The target was ureidoglycolate hydrolase from Bacillales.

Target sequence: MKIKAVPVSTIDFSKYGVYYDMNGGSANVWTSQGDGWKDARTNRSIINASGSLGITQGSALPCKVSKMERHLHTEEALFCLTDPIVVAIANGGDHKQPLPSEIEAVIIQPGEVIVLNKGIWHDACHGLHNPVRYYWLAEEYEGEPTEWVDICGGPVELHV

Starting minibinder sequence: MLTLEEQLEQLTRRFDEIFARLEYYRRLAGGGASVDSDDPAITEPYNRLLAELKALVAEYVAQRARVREEEERRQ

Backbone model:
Amino acid sequence: MKIKAVPVSTIDFSKYGVYYDMNGGSANVWTSQGDGWKDARTNRSIINASGSLGITQGSALPCKVSKMERHLHTEEALFCLTDPIVVAIANGGDHKQPLPSEIEAVIIQPGEVIVLNKGIWHDACHGLHNPVRYYWLAEEYEGEPTEWVDICGGPVELHV
Amino acid sequence: MLTLEEQLEQLTRRFDEIFARLEYYRRLAGGGASVDSDDPAITEPYNRLLAELKALVAEYVAQRARVREEEERRQ
């Protein structure tokens, strides 16, 4: 199955989590400015506990996604600095395995942030045309390592 | 008469055309995820294209679901 990556700003993200346009283009971002600076901040906390800030390198599209993970105990913020990233996501509901029919691939541009709700299936992020580094923020917890679960019916292919 | 798969491919081509036009305006405005410009000659066509792309993505997702349902029936 092939899945085209679409800009995150073009979908209703509310079933996966919260979308922020840190360029000031969304109502949930507050802006301010002074001499020689301007800023944007989320209108609420994006996680409510101790968190780790991490950086990951993902491969380029096209790619096959055979497994997904989810975090039952934390949200996860995903964002890039200079180059867009793509992430496969699915809201599996009560399913113990991600379903290919529920997988979407979204493009996150510089200045955009998504925060995945607890339990949302996802893969590592990828670059549109080249490998990419991206940041994530999630609650640090003592628990079992996250388990990667096979997609029902086999891998999907993400493409631009 | 187009097949379900051909309809999906046509939607993909339309998507790529609109997306390229959005990228043009984004670059004129300095390259952010959204256009930060006071010039209506930039913001008005950008916002119209963005609305068109949102509608097209909704149509693409619906068509992809139809294609997948047909594939599942064949198996």

All structures and binding outcomes here were computed predictions, and none was measured in an experiment.

## Step 1: Leu50, Arg64, Arg68

Changing the binder's Leu50 to Thr, Arg64 to His and Arg68 to Thr, all on helix 2, lowered computed binding. Arg64 had formed a salt bridge with target Glu104, Arg68 had rested against target Met1 and Ser101, and Leu50 had grazed target Ser9. The variant could not be placed reliably, perhaps because the shorter, largely neutral replacements lacked arginine's reach and charge. The starting design remained the baseline.

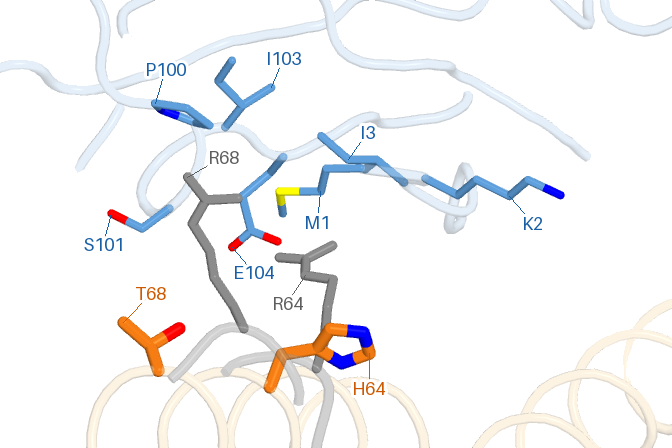
Arg64 to His and Arg68 to Thr overlaid on the baseline pose near target Met1, Ser101 and Glu104, with old side chains gray, new ones orange and target residues blue. Throughout, dashed lines are the polar contacts of just the one model drawn; only those that persist from model to model count as bonds in the text.

## Step 2: Asp36, Tyr60, Arg64

With Asp36 to Gly, Tyr60 to Gln and Arg64 to Val, the design was less likely to bind, by the model. In the baseline, loop residue Asp36 paired with target Lys38, and Arg64 with target Glu104. On helix 2, Tyr60 lay against target Lys4 and hydrogen-bonded to its backbone. Both charges and the ring were removed together, and no dependable pose emerged.

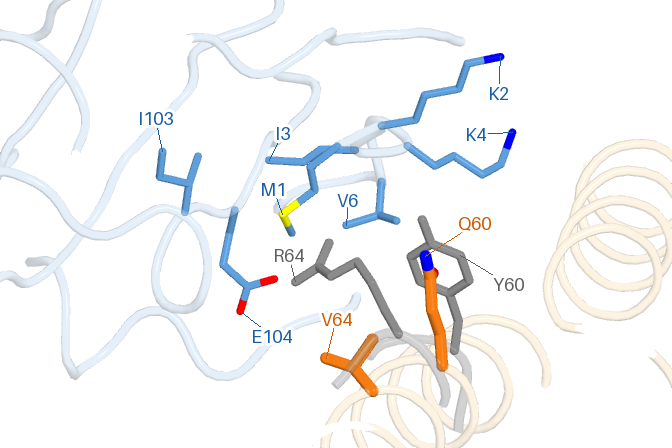
Tyr60 to Gln and Arg64 to Val overlaid on the baseline pose near target Lys4 and Glu104.

## Step 3: Phe19

Computed binding went down with the single change of Phe19 to Met on helix 1. The phenyl ring had rested on target Pro7, whereas the methionine variant found no clear position. Aromatic faces pack well against proline, so a flexible chain was probably a poor substitute despite being hydrophobic.

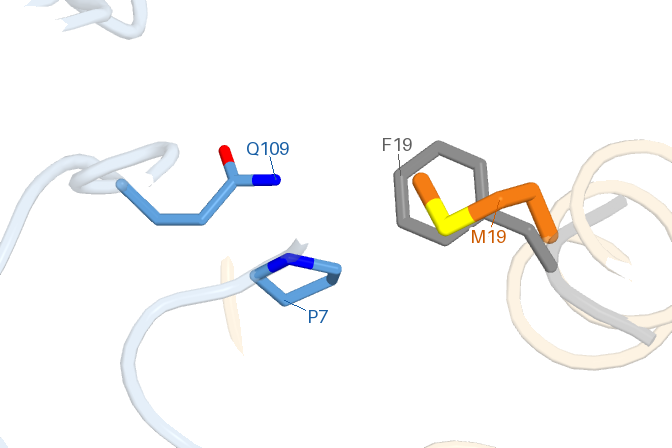
Phe19 to Met overlaid on the baseline pose near target Pro7 and Gln109.

## Step 4: Phe15, Asp36, Leu50

Phe15 to Met, Asp36 to Asn and Leu50 to Met raised computed binding, and all three entered the baseline. On helix 1, Phe15 had touched target Lys4, Val6 and Pro7, of which Met15 kept only Lys4. Asn36 gave up the salt bridge to target Lys38 and brushed target Asn23, while Met50 lightly touched target Ser9 and Thr10.

Elsewhere, binder Arg68 left target Ser101, and binder Arg64 gained a hydrogen bond to the backbone of target Ile103. The binder may have settled into a better fit, but no single change could be credited.

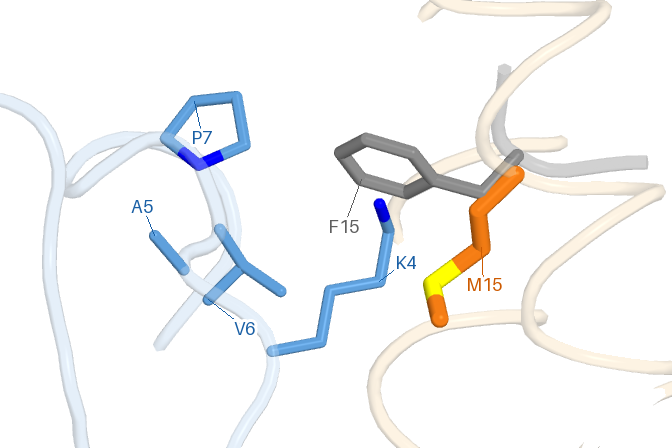
Phe15 to Met beside target Lys4, Val6 and Pro7.

## Step 5: Tyr60, Arg64

The model rated Tyr60 to Gln with Arg64 to Asp far less likely to bind than the new baseline. The old side chains had hydrogen-bonded to the target backbone at Lys4 and Ile103, and Arg64 had also leaned on target Met1. The variant's placement was uncertain. Aspartate cannot donate hydrogen bonds as arginine does, and target Glu104 may have repelled it.

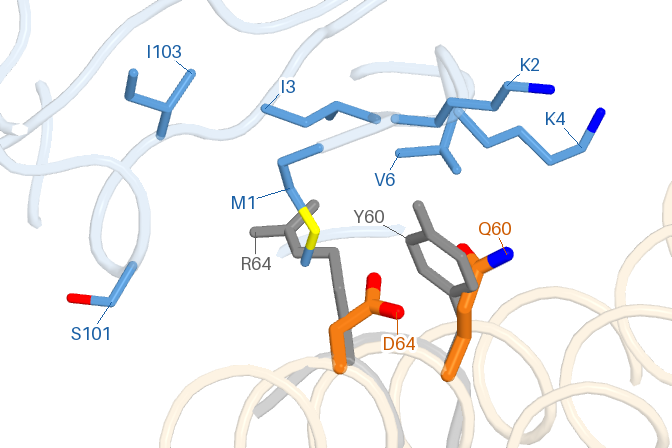
Tyr60 to Gln and Arg64 to Asp overlaid on the baseline pose near target Met1, Lys4 and Ile103.

## Step 6: Met50, Val57

Met50 to Arg and Val57 to Leu, both on helix 2, sent computed binding sharply down. Val57 had sat against target Val6 and Thr10, with Met50 just reaching target Ser9 and Thr10. Without a reliable pose, the cost of a new charge could not be separated from that of a reshaped hydrophobic side chain.

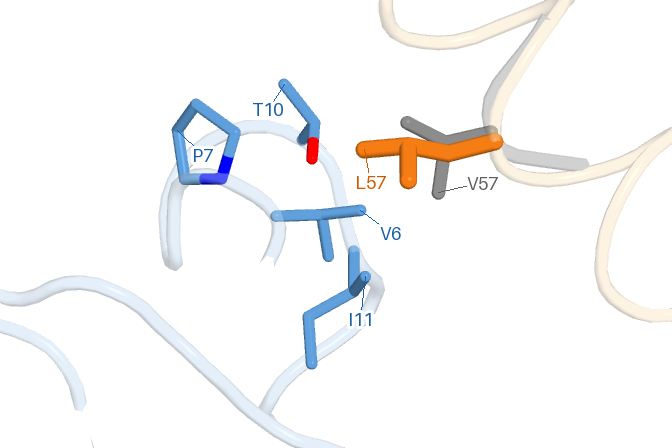
Val57 to Leu overlaid on the baseline pose near target Val6 and Thr10.

## Step 7: Met50

On its own, Met50 to Ser made binding much less likely, by the model. Methionine had only skimmed target Ser9 and Thr10, so its contacts did not explain the large drop or the loss of a clear pose. Serine's weaker preference for helices may have contributed.

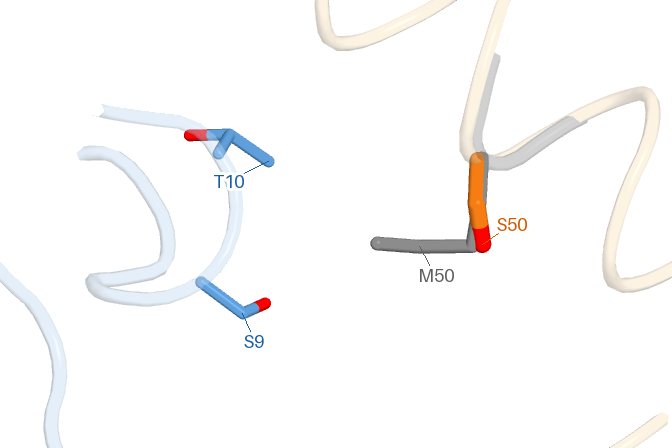
Met50 to Ser overlaid on the baseline pose near target Ser9 and Thr10.

## Step 8: Phe19, Asn36

Computed binding fell steeply after Phe19 to Tyr and Asn36 to Ser. Phe19 had been lying against target Lys4 and Pro7, while Asn36 made only glancing contact with target Asn23. No trustworthy complex was predicted. Burying tyrosine's hydroxyl could have been costly, though the loop change could also have mattered.

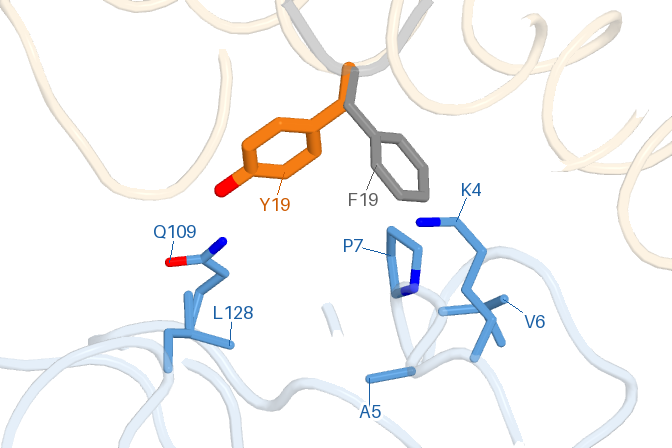
Phe19 to Tyr overlaid on the baseline pose near target Lys4 and Pro7.

## Step 9: Val57, Ala65

Val57 to Tyr and Ala65 to Glu made the design more likely to bind, by the model, and both were carried forward. Tyr57 kept valine's contacts with target Val6 and Thr10, extended to Ile11 and Glu104, and hydrogen-bonded to that glutamate. Further along helix 2, Glu65 grazed target Ser101, where alanine had made no lasting contact. Binder Met50 settled against target Ser9, and binder Leu53 left target Pro7.

A ring tipped with a hydroxyl seemed well suited to this partly nonpolar, partly acidic patch, although the tyrosine was not tested alone.

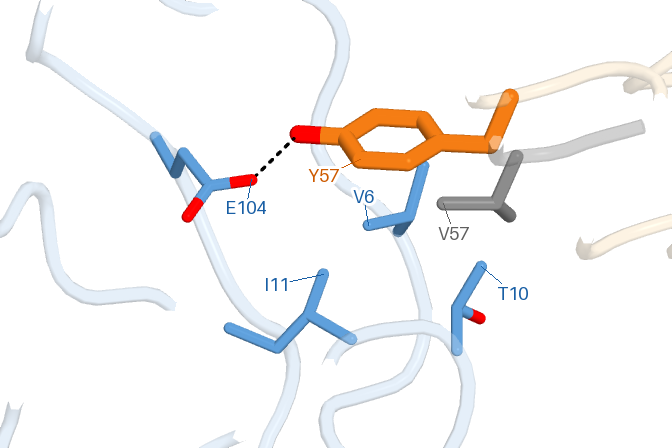
Val57 to Tyr beside target Val6, Thr10, Ile11 and Glu104.

## Step 10: Asp16, Arg68

A large drop in computed binding followed Asp16 to Tyr and Arg68 to Val. Asp16, on helix 1, had formed a salt bridge with target Lys4, and Arg68 had reached target Met1 and Pro100. Tyrosine carries no matching charge and valine is short, so either could explain why the variant had no settled pose.

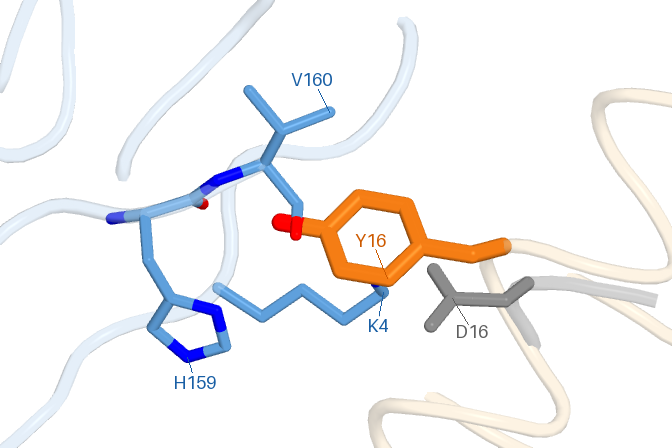
Asp16 to Tyr overlaid on the baseline pose near target Lys4 and His159.

## Step 11: Tyr60, Arg64

Tyr60 to Glu with Arg64 to Leu left the design far less likely to bind, by the model. Tyr60 had held target Lys4, while Arg64 lay along target Met1 and Ile3 and bonded to the Ile103 backbone. No firm pose resulted. Glutamate might attract lysine and leucine might suit nonpolar neighbours, but neither side chain normally donates a hydrogen bond, which may have mattered more.

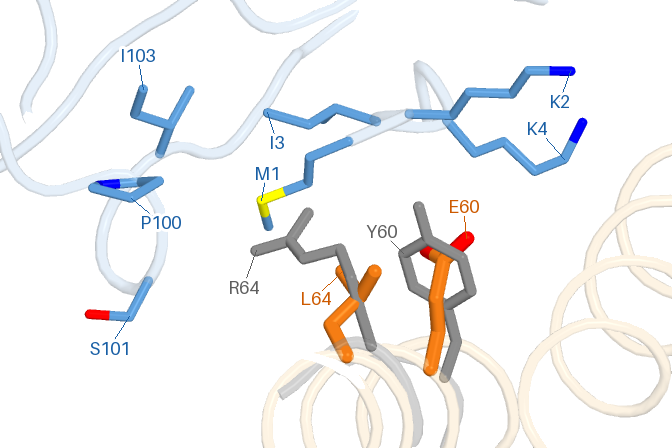
Tyr60 to Glu and Arg64 to Leu overlaid on the baseline pose near target Ile3, Lys4 and Ile103.

## Step 12: Leu53

Changing Leu53 to Trp on helix 2 reduced computed binding. Tryptophan kept leucine's contact with target Thr10 and added target Val6. However, binder Lys54 and Tyr57 both lost hold of Thr10, and binder Met50 shifted from target Ser9 to Thr10. The bulky ring apparently gained its contact at its neighbours' expense.

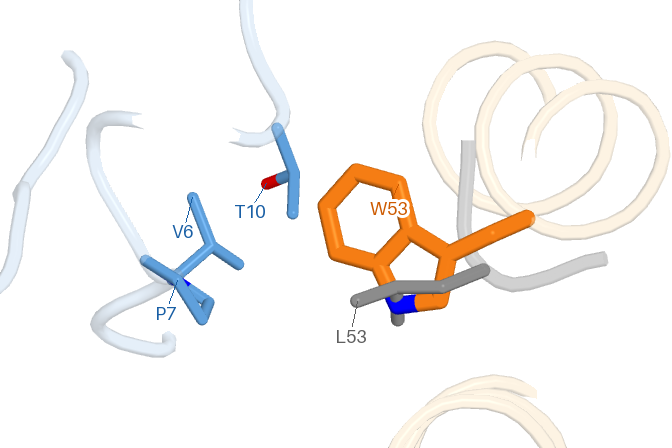
Leu53 to Trp beside target Val6, Pro7 and Thr10.

## Step 13: Glu9, Thr12, Tyr57

By the model, binding became far less likely with the binder changes Glu9 to Ala, Thr12 to Asp and Tyr57 to Ala. On helix 1, Glu9 had made no consistent contact and Thr12 had touched target Lys4. The variant could not be positioned with confidence. Alanine could hardly span target Val6, Thr10, Ile11 and Glu104 as Tyr57 had, a plausible cause that this step did not isolate.

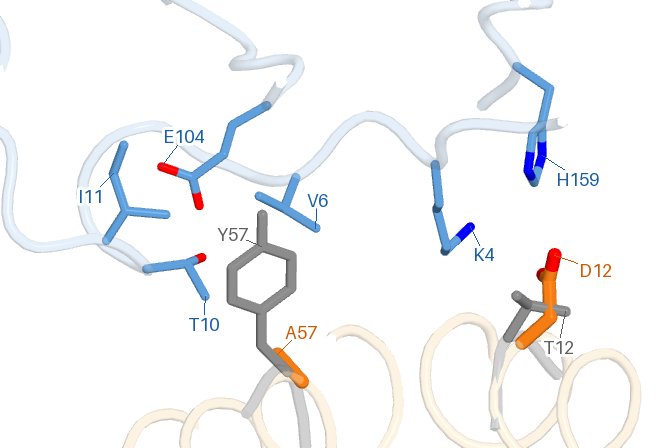
Tyr57 to Ala and Thr12 to Asp overlaid on the baseline pose near target Lys4, Val6 and Glu104.

## Step 14: Ser34, Leu53, Lys54

Together, Ser34 to Arg, Leu53 to Val and Lys54 to Asn greatly lowered computed binding. Ser34 had hydrogen-bonded from the loop to target Asp21, and the other two had rested on target Thr10. The new arrangement was unresolved. Arginine complements aspartate in charge but may have been too large for serine's place, and the helix changes may have added to the loss.

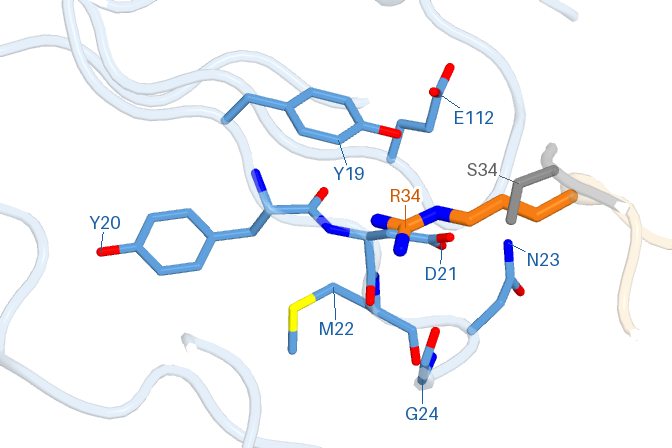
Ser34 to Arg overlaid on the baseline pose near target Asp21, Asn23 and Glu112.

## Step 15: Leu53, Arg64, Glu65

The variant with Leu53 to Val, Arg64 to Met and Glu65 to Leu was much less likely to bind, by the model. Leu53 had touched target Thr10, and Glu65 had only brushed target Ser101. Methionine could in principle cover target Met1 and Ile3, but could not reproduce arginine's bond to the Ile103 backbone, one possible reason no convincing pose appeared.

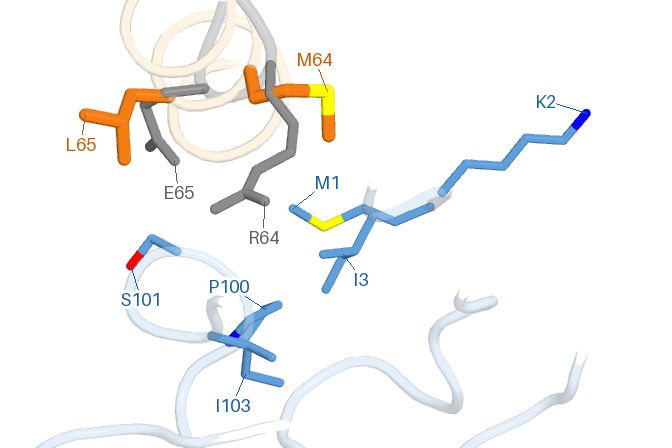
Arg64 to Met and Glu65 to Leu overlaid on the baseline pose near target Met1, Ser101 and Ile103.

## Step 16: Met15, Tyr57

Computed binding dropped heavily with Met15 to Trp and Tyr57 to Lys. Met15 had lain against target Lys4, where tryptophan may have been too bulky. Lys57 offered a charge for target Glu104 but no ring to cover target Val6, Thr10 and Ile11. The pose was too uncertain to distinguish these explanations.

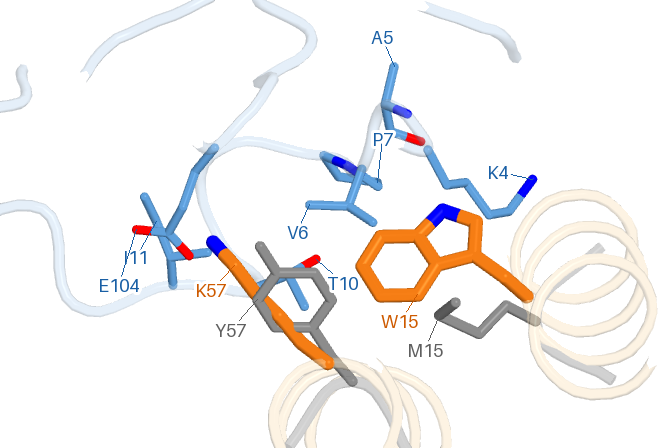
Met15 to Trp and Tyr57 to Lys overlaid on the baseline pose near target Lys4, Val6 and Glu104.

## Step 17: Leu53

Computed binding went up with Leu53 to Thr alone, and this variant became the baseline. Leucine had pressed against target Thr10, whereas threonine hardly reached it, and binder Lys54 also lost its contact there. The contacts did not explain the gain, though a smaller, more polar residue may have eased crowding near binder Tyr57.

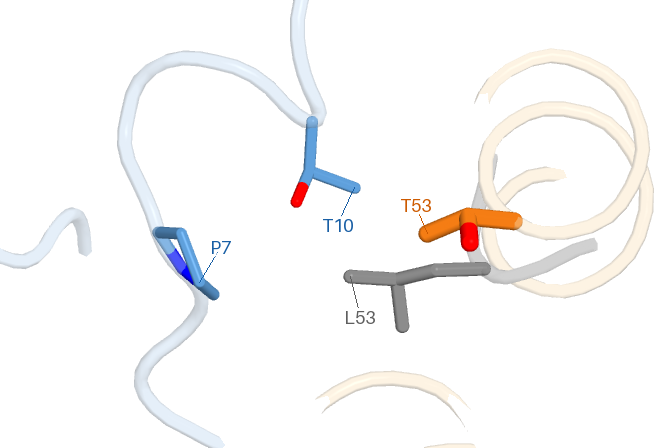
Leu53 to Thr beside target Pro7 and Thr10.

## Step 18: Phe19, Arg68

Phe19 to Gln and Arg68 to His made the design far less likely to bind, by the model. Phe19 had covered target Val6 and Pro7, and Arg68 had lain against target Met1 and Pro100. No reliable pose remained. Polar glutamine was probably a poor match for the nonpolar patch, although histidine's shorter reach could also have contributed.

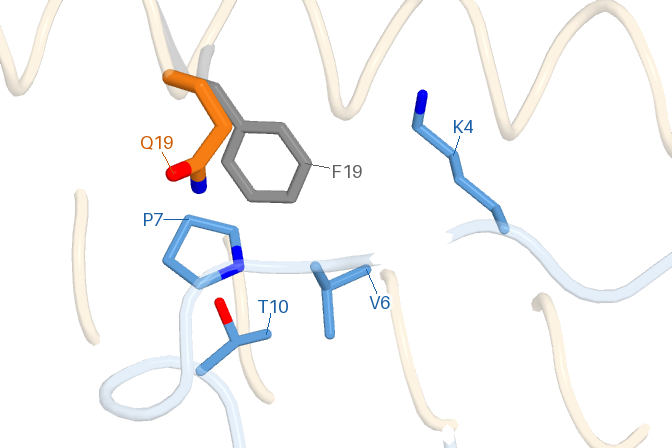
Phe19 to Gln overlaid on the baseline pose near target Val6 and Pro7.

## What the predictions favored

The best design came from step 17 and was far more likely to bind than the start, by the model, with a confidently predicted interface. It carried Phe15 to Met, Asp36 to Asn, Leu50 to Met, Leu53 to Thr, Val57 to Tyr and Ala65 to Glu.

Final sequence: MLTLEEQLEQLTRRMDEIFARLEYYRRLAGGGASVNSDDPAITEPYNRLMAETKALYAEYVAQRERVREEEERRQ

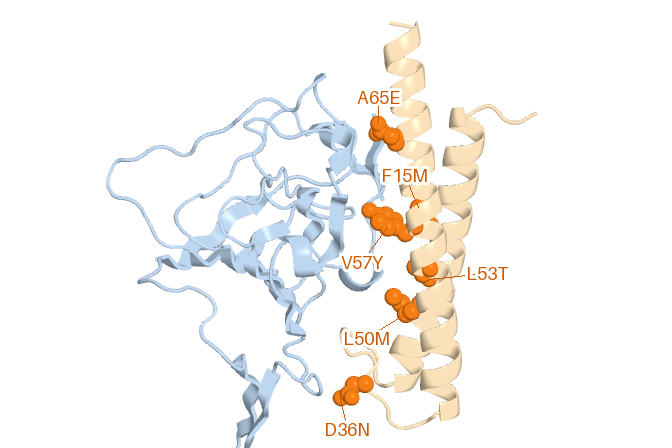
The whole final complex, with the target pale blue, the binder pale orange and side chains that differ from the start as orange spheres.

The predictions favored a binder that surrounded target Lys4 with an acidic Asp16, packing from Thr12 and Met15, and the ring and hydroxyl of Tyr60. They also favored phenylalanine at binder position 19 over target Val6 and Pro7, and tyrosine at 57 spanning from target Val6 to Glu104. Long arginines at binder positions 64 and 68 lay against target Met1, with Arg64 bonding to the target backbone. In the binder loop, small Ala33 and Ser34 met target Glu112 and Asp21. Most of these preferences rested on contacts and combined changes.

Single changes gave the clearest guidance: the model preferred phenylalanine to methionine at binder position 19, methionine to serine at 50, and threonine to leucine or bulky tryptophan at 53. It also disfavored every variant that replaced Tyr60, Arg64 or Arg68, suggesting that designs for this site should avoid giving up their reach or the hydrogen bonds to the target backbone.